The starting design was a 123-residue nanobody, modelled against a PadR-like family transcriptional regulator from Actinomycetes and held there mainly by its CDR2 and CDR3 loops. All structures and binding outcomes here are predictions, with no measurements behind them.

Target sequence: MRGVLDPCVLALVERRESYGYELAQALDAAGLGPIQGGTLYPVLLRLQRTGLLTASWREGSAGPARKYYRLTATGAEKLRLTRADWREFTAGVAAVLGEGTTR

Starting nanobody: EVQLVESGGGLVKPGGSLRLSCAASGFALREYEMAWFRQAPGKEREFVSAIDILGLIAYARSVKGRFTISRDNAKNSLYLQMNSLRAEDTAVYYCAASKDEPQELGPESFDYWGQGTLVTVSS

Co-folded model of the target and the binder:
């Protein structure tokens, strides 16, 4: 599952700016979780380090600032390419598993 | 074996400047999220500034524009340049470090703390 977290996180952040807890909840709701912070936060750091996400600190009204993530132009392009690769890969897997005569 | 030692505190008049230093030992500072916190008498420890391993910087609203956080990875040191000091900046200032990726900038997000250095801003 860790091999697919990168594109999933990019896709979720593409929908809107998000913070770590919100992303973990969205992944869990999609059936990819539960995802612990020890798993998710290194992914976020790597995506930030490689320029696919950018982060900013946003103060709450009463609590400490939270780290919010945004998709960069580079991240959006990477996600676009990854979606195409994923479609090709999953079609291959489906053919091997005996699925995918659904036209 | 992780140690953080602050220095550079002292007495300064309003409008003055101080530069705090935090020497780290037992770890490479560039691999940690680093922060400054402060605690005034009778108050809770409050966030001042942080810098993550990628160089993303945050400031508390009360110090933004007056304080500058920086680090020197070669000297394994964190700094806080404090300009335009005010009486409400009087506090013990603490250097803090976290190996984890803090998602919030509260004291609970940081595992290692220095002993603090006193800054007094008084006429």
């Amino acid at each position: 599952m860790r091999g697919v977290l990168d594109p999933c996180v990019l896709a979720l952040v593409e929908r809107r700016e998000s913070y770590g807890y919100e992303l973990a909840q969205a992944l869990d709701a999609a059936g990819l979780g539960p995802i612990q912070g020890g798993t998710l936060y290194p992914v976020l750091l790597r995506l930030q380090r490689t320029g696919l996400l950018t982060a900013s600190w946003r103060e709450g009204s009463a609590g400490p600032a939270r780290k919010y993530y945004r998709l960069t132009a580079t991240g959006a392009e990477k996600l676009r390419l990854t979606r195409a690769d994923w479609r090709e890969f999953t079609a291959g897997v489906a053919a091997v598993l005996g699925e995918g005569t659904t036209r | 074996e992780v140690q953080l030692v602050e220095s550079g505190g002292g007495l300064v008049k309003p409008g003055g400047s101080l530069r705090l230093s935090c020497a780290a030992s037992g770890f490479a500072l560039r691999e940690y999220e680093m922060a400054w916190f402060r605690q005034a008498p009778g108050k809770e420890r409050e966030f001042v500034s942080a810098i993550d391993i990628l160089g993303l910087i945050a400031y508390a609203r009360s110090v933004k524009g007056r304080f500058t956080i920086s680090r020197d990875n070669a000297k394994n040191s964190l700094y806080l340049q404090m300009n335009s000091l005010r009486a409400e900046d009087t506090a013990v200032y603490y250097c803090a470090a976290s190996k984890d990726e803090p998602q919030e900038l509260g004291p609970e997000s940081f595992d290692y703390w220095g002993q603090g250095t006193l800054v007094t801003v008084s006429s």

Residues are numbered sequentially along each chain, not by an antibody scheme. In the binder's CDR2, Ile53 and Leu54 rested on the target helix around Leu45, while Leu56 and Ala58 lay against target Trp57 on a strand. In CDR3, Gln103 and Leu105 made backbone-to-backbone hydrogen bonds with target Lys67 and Ala65, respectively. Salt bridges joined binder Glu33 and Asp52 to target Lys67, binder Arg61 to target Glu59, and binder Glu104 to target Arg66.

With binder Ile57 mutated to Trp in CDR2, the predicted complex appeared less stable than that of the starting design. Isoleucine had only grazed the target's own Trp57, and the much larger indole did no more. The extra bulk bought no new packing, and Ile57 stayed.

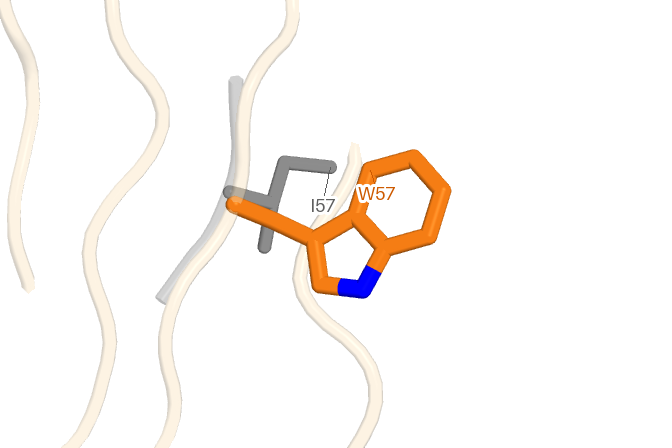
Ile57 to Trp, with the old side chain gray and the new one orange; target residues, blue in close-ups, are too distant to be drawn here. In every panel, a dashed line is a polar contact in that particular model; the text goes by what most predictions agree on, which may be fewer bonds.

A variant combining Pro102 to Asp and Leu105 to Tyr in CDR3 was predicted to bind far more weakly than the starting design. Pro102 had skimmed target Trp57, and Leu105 had leaned on that ring while bonding to the backbone of target Ala65. The variant could not be placed reliably, so its contacts are unknown. A charge or a larger ring may have suited this nonpolar spot poorly.

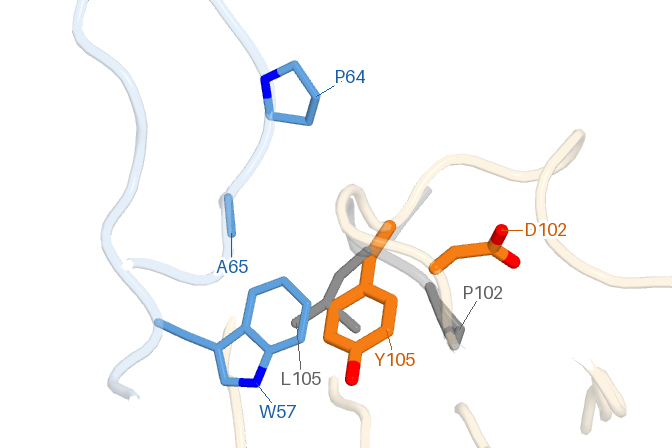
Leu105 to Tyr and Pro102 to Asp, with target Trp57, Pro64 and Ala65.

Pro102 to Val, on its own, was expected to strengthen binding, and it gave the best design so far. Valine made only light contact with target Trp57 and Lys67, but its binder neighbour Glu101 left target Leu45 and gained hydrogen bonds to target Gln48 and Tyr69. Removing the proline ring may have let the loop settle differently, an example of how a mutation can act through the residue next door.

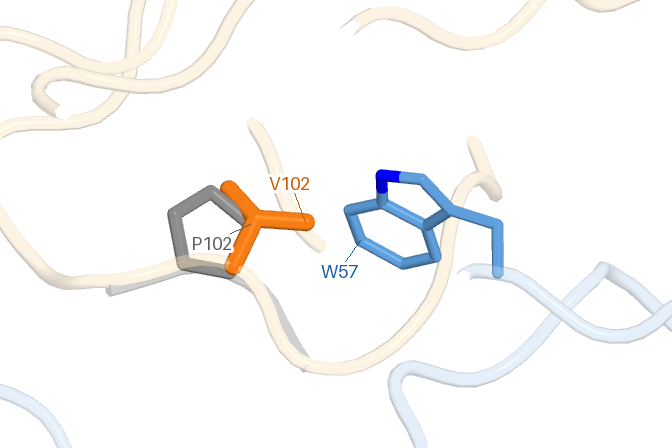
Pro102 to Val, beside target Trp57.

Carrying Ala28 to Pro in CDR1, the modelled complex appeared about as stable as that of the best design so far. Neither residue made lasting contact with the target, which fits the neutral result, and alanine was retained.

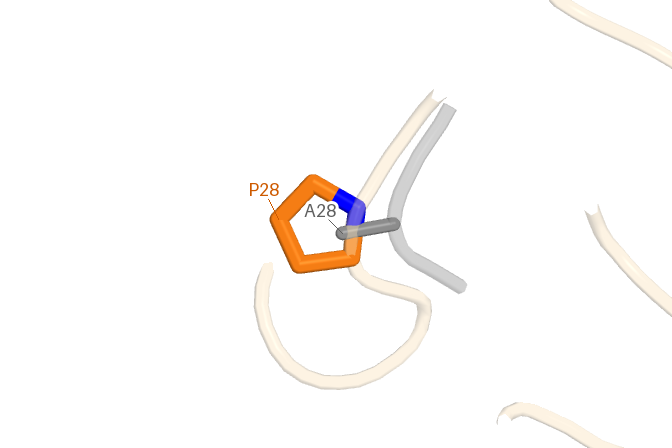
Ala28 to Pro, with no target residue near enough to draw.

A binder with Asp52 to Leu, Ala58 to Gly, Glu104 to Asp and Leu105 to Val was computed to bind far more weakly than the best design so far. No trustworthy arrangement of the complex emerged. The mutations removed the charge paired with target Lys67, shortened the acid paired with target Arg66, and trimmed two side chains lying on target Trp57. Any of these could have mattered, and the set was dropped.

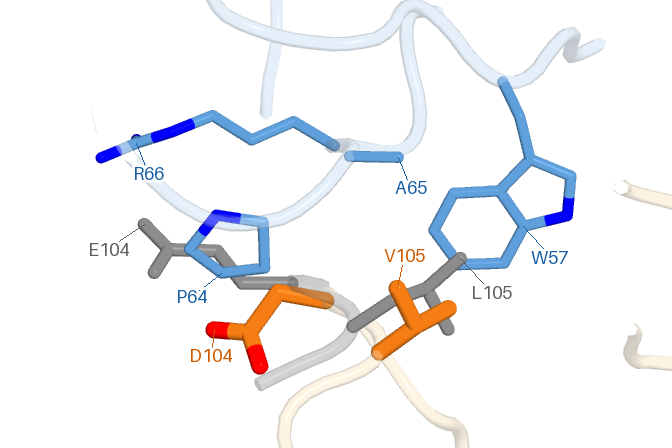
Glu104 to Asp and Leu105 to Val, with target Trp57, Pro64, Ala65 and Arg66.

Leu29 to Ser together with Val102 to Pro was predicted to weaken binding. Position 29, in CDR1, had no stable target contact either way. With proline restored, binder Glu101 lost its hydrogen bonds to target Gln48 and Tyr69 and returned to target Leu45. This reversal of the earlier shift points to position 102 as the likely cause, and valine stayed.

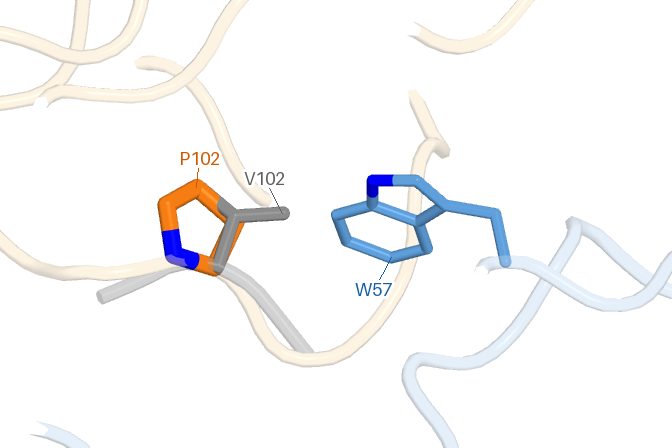
Val102 to Pro, beside target Trp57.

With Leu56 to Phe, Ala58 to Gly, Val102 to Lys and Glu104 to Asp, the computed complex appeared far less stable. The first three positions had all bordered target Trp57, and Glu104 had paired with target Arg66. The new lysine might have been repelled by target Lys67, but the binder's placement was too uncertain to show this or to single out a mutation. The variant was set aside.

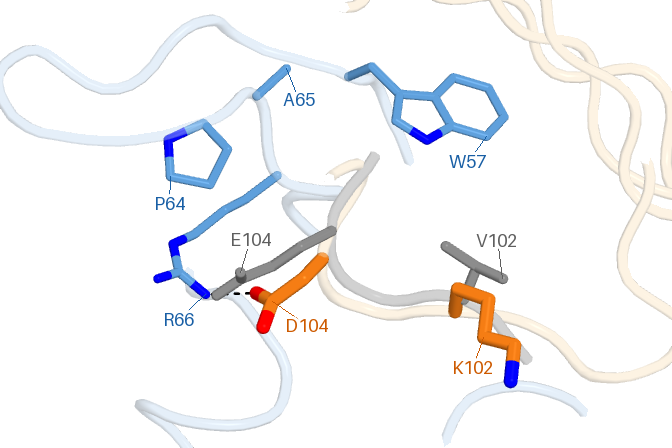
Glu104 to Asp and Val102 to Lys, with target Trp57, Pro64, Ala65 and Arg66.

The variant with Glu101 to Ser and Leu105 to Trp was predicted to bind far more weakly and was not kept. Glu101 had made hydrogen bonds to target Gln48 and Tyr69 and a salt bridge to target Lys67, whereas the short serine scarcely reached that surface. Trp105 preserved leucine's contacts with target Trp57 and Ala65, and binder Gln103 gained packing against target Tyr69. The lost polar bonds are the visible explanation, though tryptophan's bulk may have contributed.

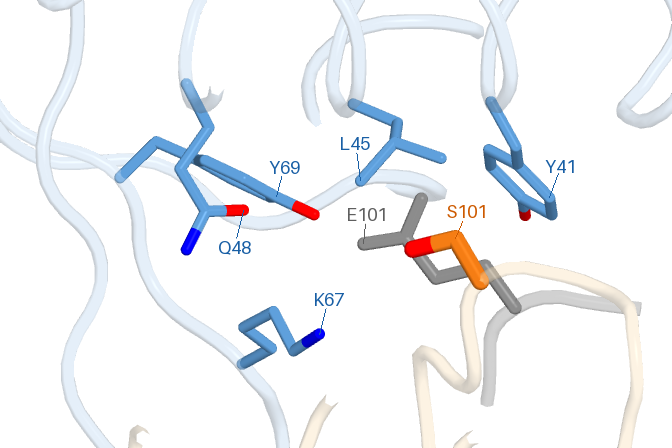
Glu101 to Ser, with target Tyr41, Leu45, Gln48, Lys67 and Tyr69.

Ile53 to Glu, Leu54 to Ile, Gln103 to Pro and Leu105 to Tyr were together expected to weaken binding greatly, and none was adopted. There was no dependable model of the new contacts, but chemistry suggests two hazards. Proline lacks an amide hydrogen and could have disrupted the backbone pairing of position 103 with target Lys67. Glutamate also put a charge where isoleucine had met the nonpolar target Leu45.

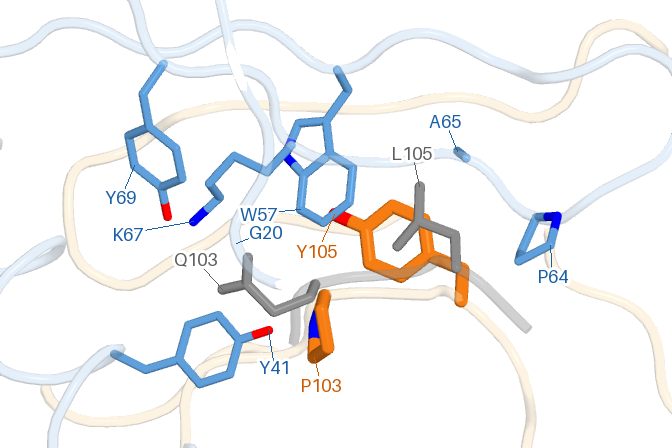
Gln103 to Pro and Leu105 to Tyr, with target residues including Tyr41, Trp57, Ala65, Lys67 and Tyr69.

Carrying Leu56 to Asp in CDR2, the modelled complex appeared less stable. Leucine had covered target Ala55 and Trp57, while aspartate only brushed target Gln48 and Ala55. Binder Glu101 also lost its hydrogen bond to target Gln48. This single mutation suggests that the face of the strand prefers a nonpolar partner to a short, charged one, and Leu56 remained.

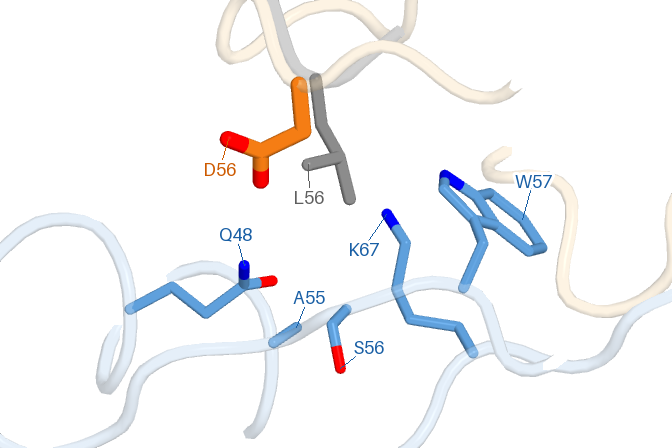
Leu56 to Asp, with target Gln48, Ala55, Ser56, Trp57 and Lys67.

A binder with Ala58 to Gly, Asp100 to Gly, Glu101 to Pro and Phe110 to Tyr was predicted to bind more strongly, and all four mutations were carried forward. Pro101 gave up glutamate's polar bonds and nestled against target Tyr41 and Leu45. Gly58 had less contact with target Trp57 than alanine had, and positions 100 and 110 had no persistent contact before or after. A compact nonpolar ring on a hydrophobic helix face is a plausible source of the gain, but no variant isolated it.

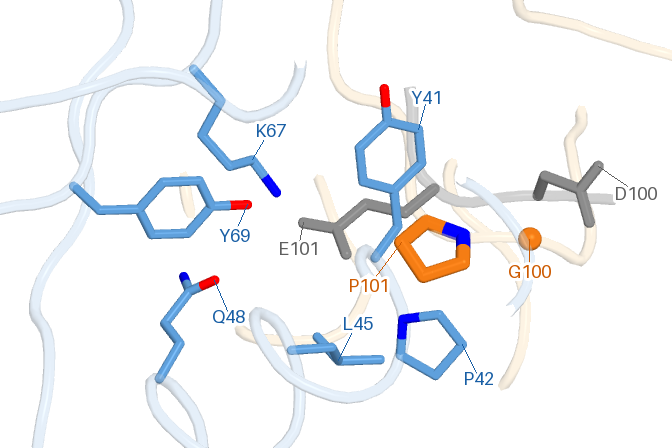
Glu101 to Pro and Asp100 to Gly, with target Tyr41, Pro42, Leu45, Gln48, Lys67 and Tyr69.

Arg30 to Asp in CDR1 was expected to leave binding about unchanged. Neither side chain engaged the target steadily, which probably explains why even a charge reversal mattered so little. Arg30 was kept.

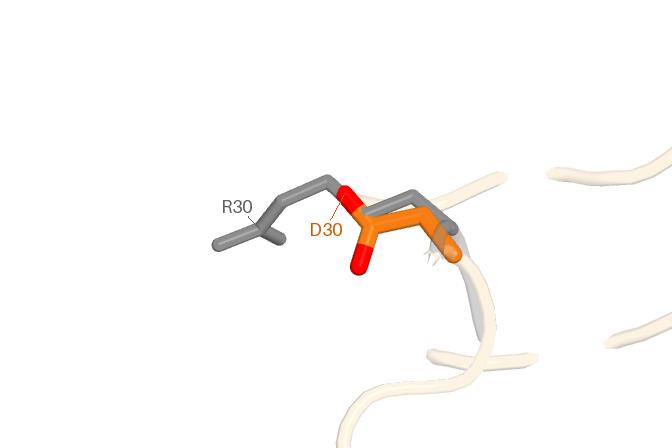
Arg30 to Asp, with no target residue close enough to show.

With Ile53 to Phe, Pro101 to Ile, Gln103 to Leu and Gly106 to Trp, the predicted complex appeared far less stable than that of the best design so far. Phe53 and Ile101 kept their predecessors' partners on the target helix. Leu103 retained the backbone bond to target Lys67 but exchanged the hydrogen bond to target Tyr69 for nonpolar contact. Trp106 settled on target Pro64 as binder Glu104 lost its packing there. The interface still looked well filled, so the contacts explain little of so large a loss. The variant was discarded.

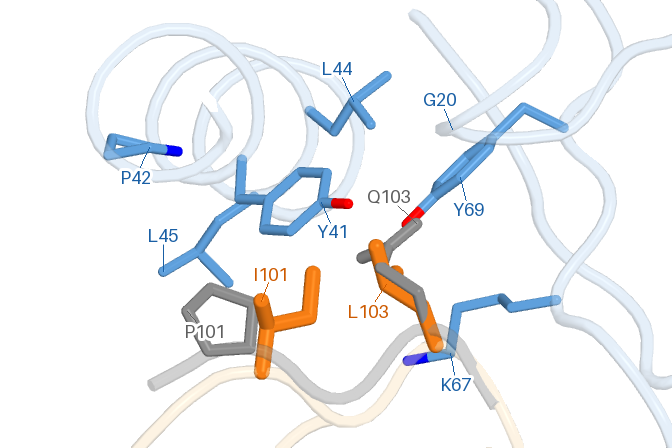
Gln103 to Leu and Pro101 to Ile, with target residues including Tyr41, Leu45, Lys67 and Tyr69.

The variant with Glu33 to Asp, Ile53 to Val, Pro101 to Asp and Gly106 to Pro was computed to bind far more weakly and was not taken up. Glu33 had by now only a faint contact with target Lys67, whereas Asp33 formed a salt bridge to it and a hydrogen bond to target Tyr41. Val53 still met target Leu45. However, Asp101 left target Tyr41 and Leu45 to hover near target Gly37 and Gly38, and Pro106 lost glycine's slight contact with target Pro64. The new polar bonds apparently could not offset the changes in CDR3.

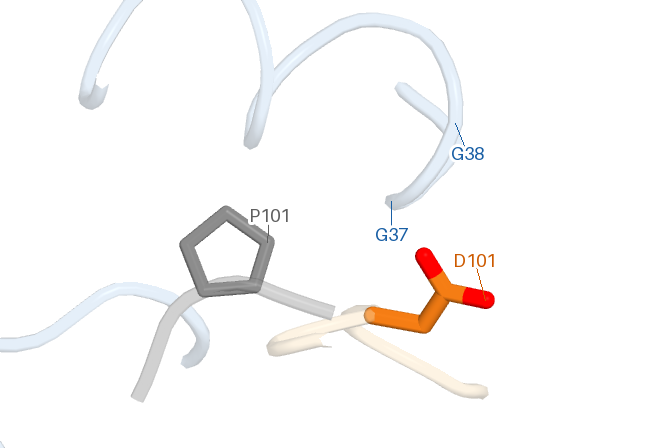
Pro101 to Asp, with the old binder laid onto the new pose, near target Gly37 and Gly38.

Glu33 to Asp and Ile53 to Val, without the other two mutations, were predicted to strengthen binding, and both joined the best design so far. Valine lay against target Leu45 as isoleucine had, and Asp33 this time made no lasting contact, so the contacts do not explain the gain. The comparison does suggest that the preceding variant suffered from Pro101 to Asp, Gly106 to Pro, or both. A useful pair can be hidden inside a harmful set.

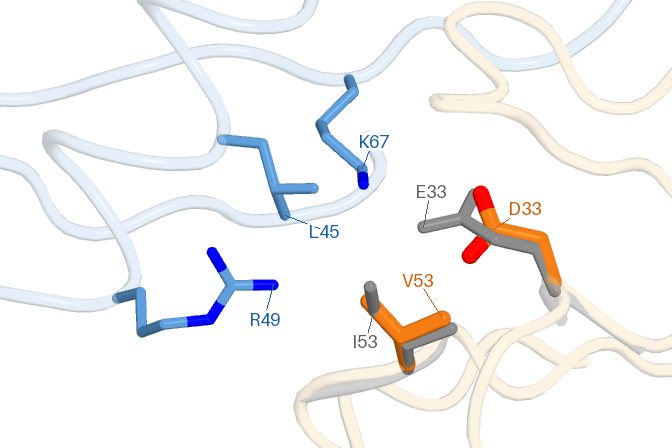
Ile53 to Val and Glu33 to Asp, with target Leu45, Arg49 and Lys67.

Carrying Val53 to Trp, the modelled complex appeared far less stable. Tryptophan kept the contact with target Leu45 and extended to target Arg49, and binder Val102 gained a backbone hydrogen bond to target Lys67. These added contacts do not account for the loss. The indole may have been too large to sit comfortably against the helix, and valine stayed.

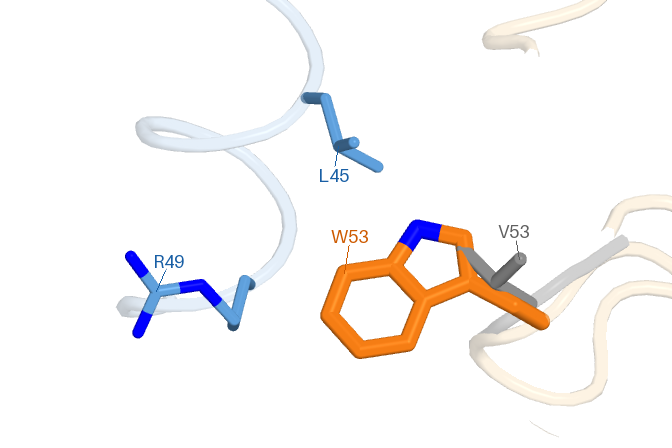
Val53 to Trp, with target Leu45 and Arg49.

A binder with Gln103 to Thr was predicted to bind more weakly, so glutamine was retained. Threonine kept the packing against target Tyr41 and the backbone bond to target Lys67 but lost the hydrogen bond to target Tyr69, probably for lack of reach. Binder Val53 and Pro101 also lost their packing on target Leu45, suggesting that glutamine helped seat the wider interface.

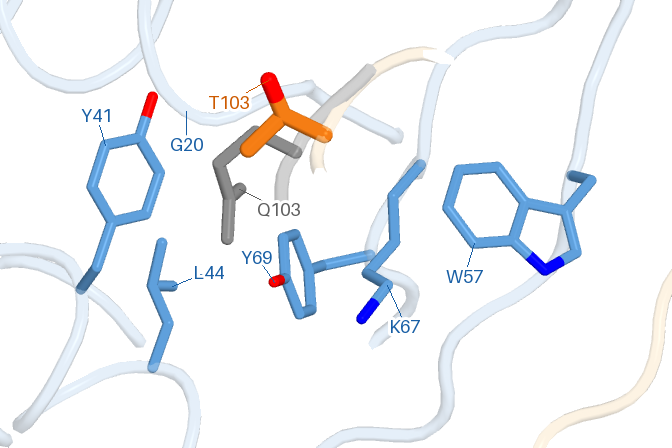
Gln103 to Thr, with target Gly20, Tyr41, Leu44, Trp57, Lys67 and Tyr69.

The best design overall carried Glu33 to Asp, Ile53 to Val, Ala58 to Gly, Asp100 to Gly, Glu101 to Pro, Pro102 to Val and Phe110 to Tyr. It was predicted to bind far more strongly than the starting design, with a confidently modelled interface.

Final nanobody: EVQLVESGGGLVKPGGSLRLSCAASGFALREYDMAWFRQAPGKEREFVSAIDVLGLIGYARSVKGRFTISRDNAKNSLYLQMNSLRAEDTAVYYCAASKGPVQELGPESYDYWGQGTLVTVSS

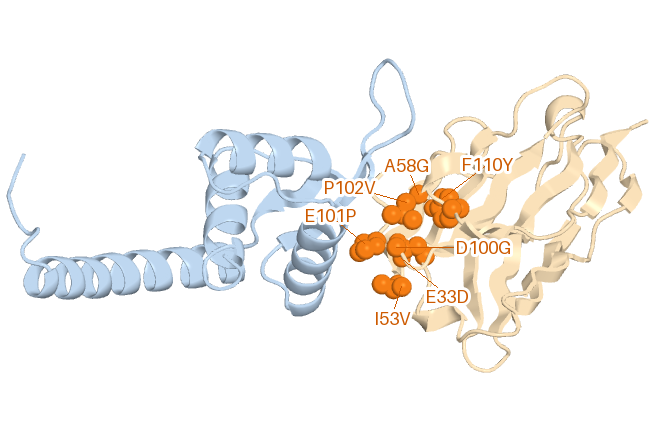
The whole final complex, with the target pale blue, the binder pale orange, and side chains that differ from the start as orange spheres.

Against this target, the predictions favored modest nonpolar side chains on two patches. Binder Val53, Leu54 and Pro101 covered the target helix around Tyr41 and Leu45, while binder Leu56 and Leu105 covered target Trp57, beside which valine did better than proline at binder position 102. They also favored a CDR3 whose backbone paired with target Lys67 and Ala65, with glutamine at binder position 103 to reach target Tyr69. Salt bridges from binder Asp52, Arg61 and Glu104 to target Lys67, Glu59 and Arg66, respectively, remained in the final design, though none was tested alone.

The predictions argued against tryptophan at binder position 53 or 57, aspartate at 56 and threonine at 103. Replacing Leu105 or Pro101 also fared poorly, although always in company with other mutations, while the changes at binder positions 28 and 30, outside the interface, made little predicted difference.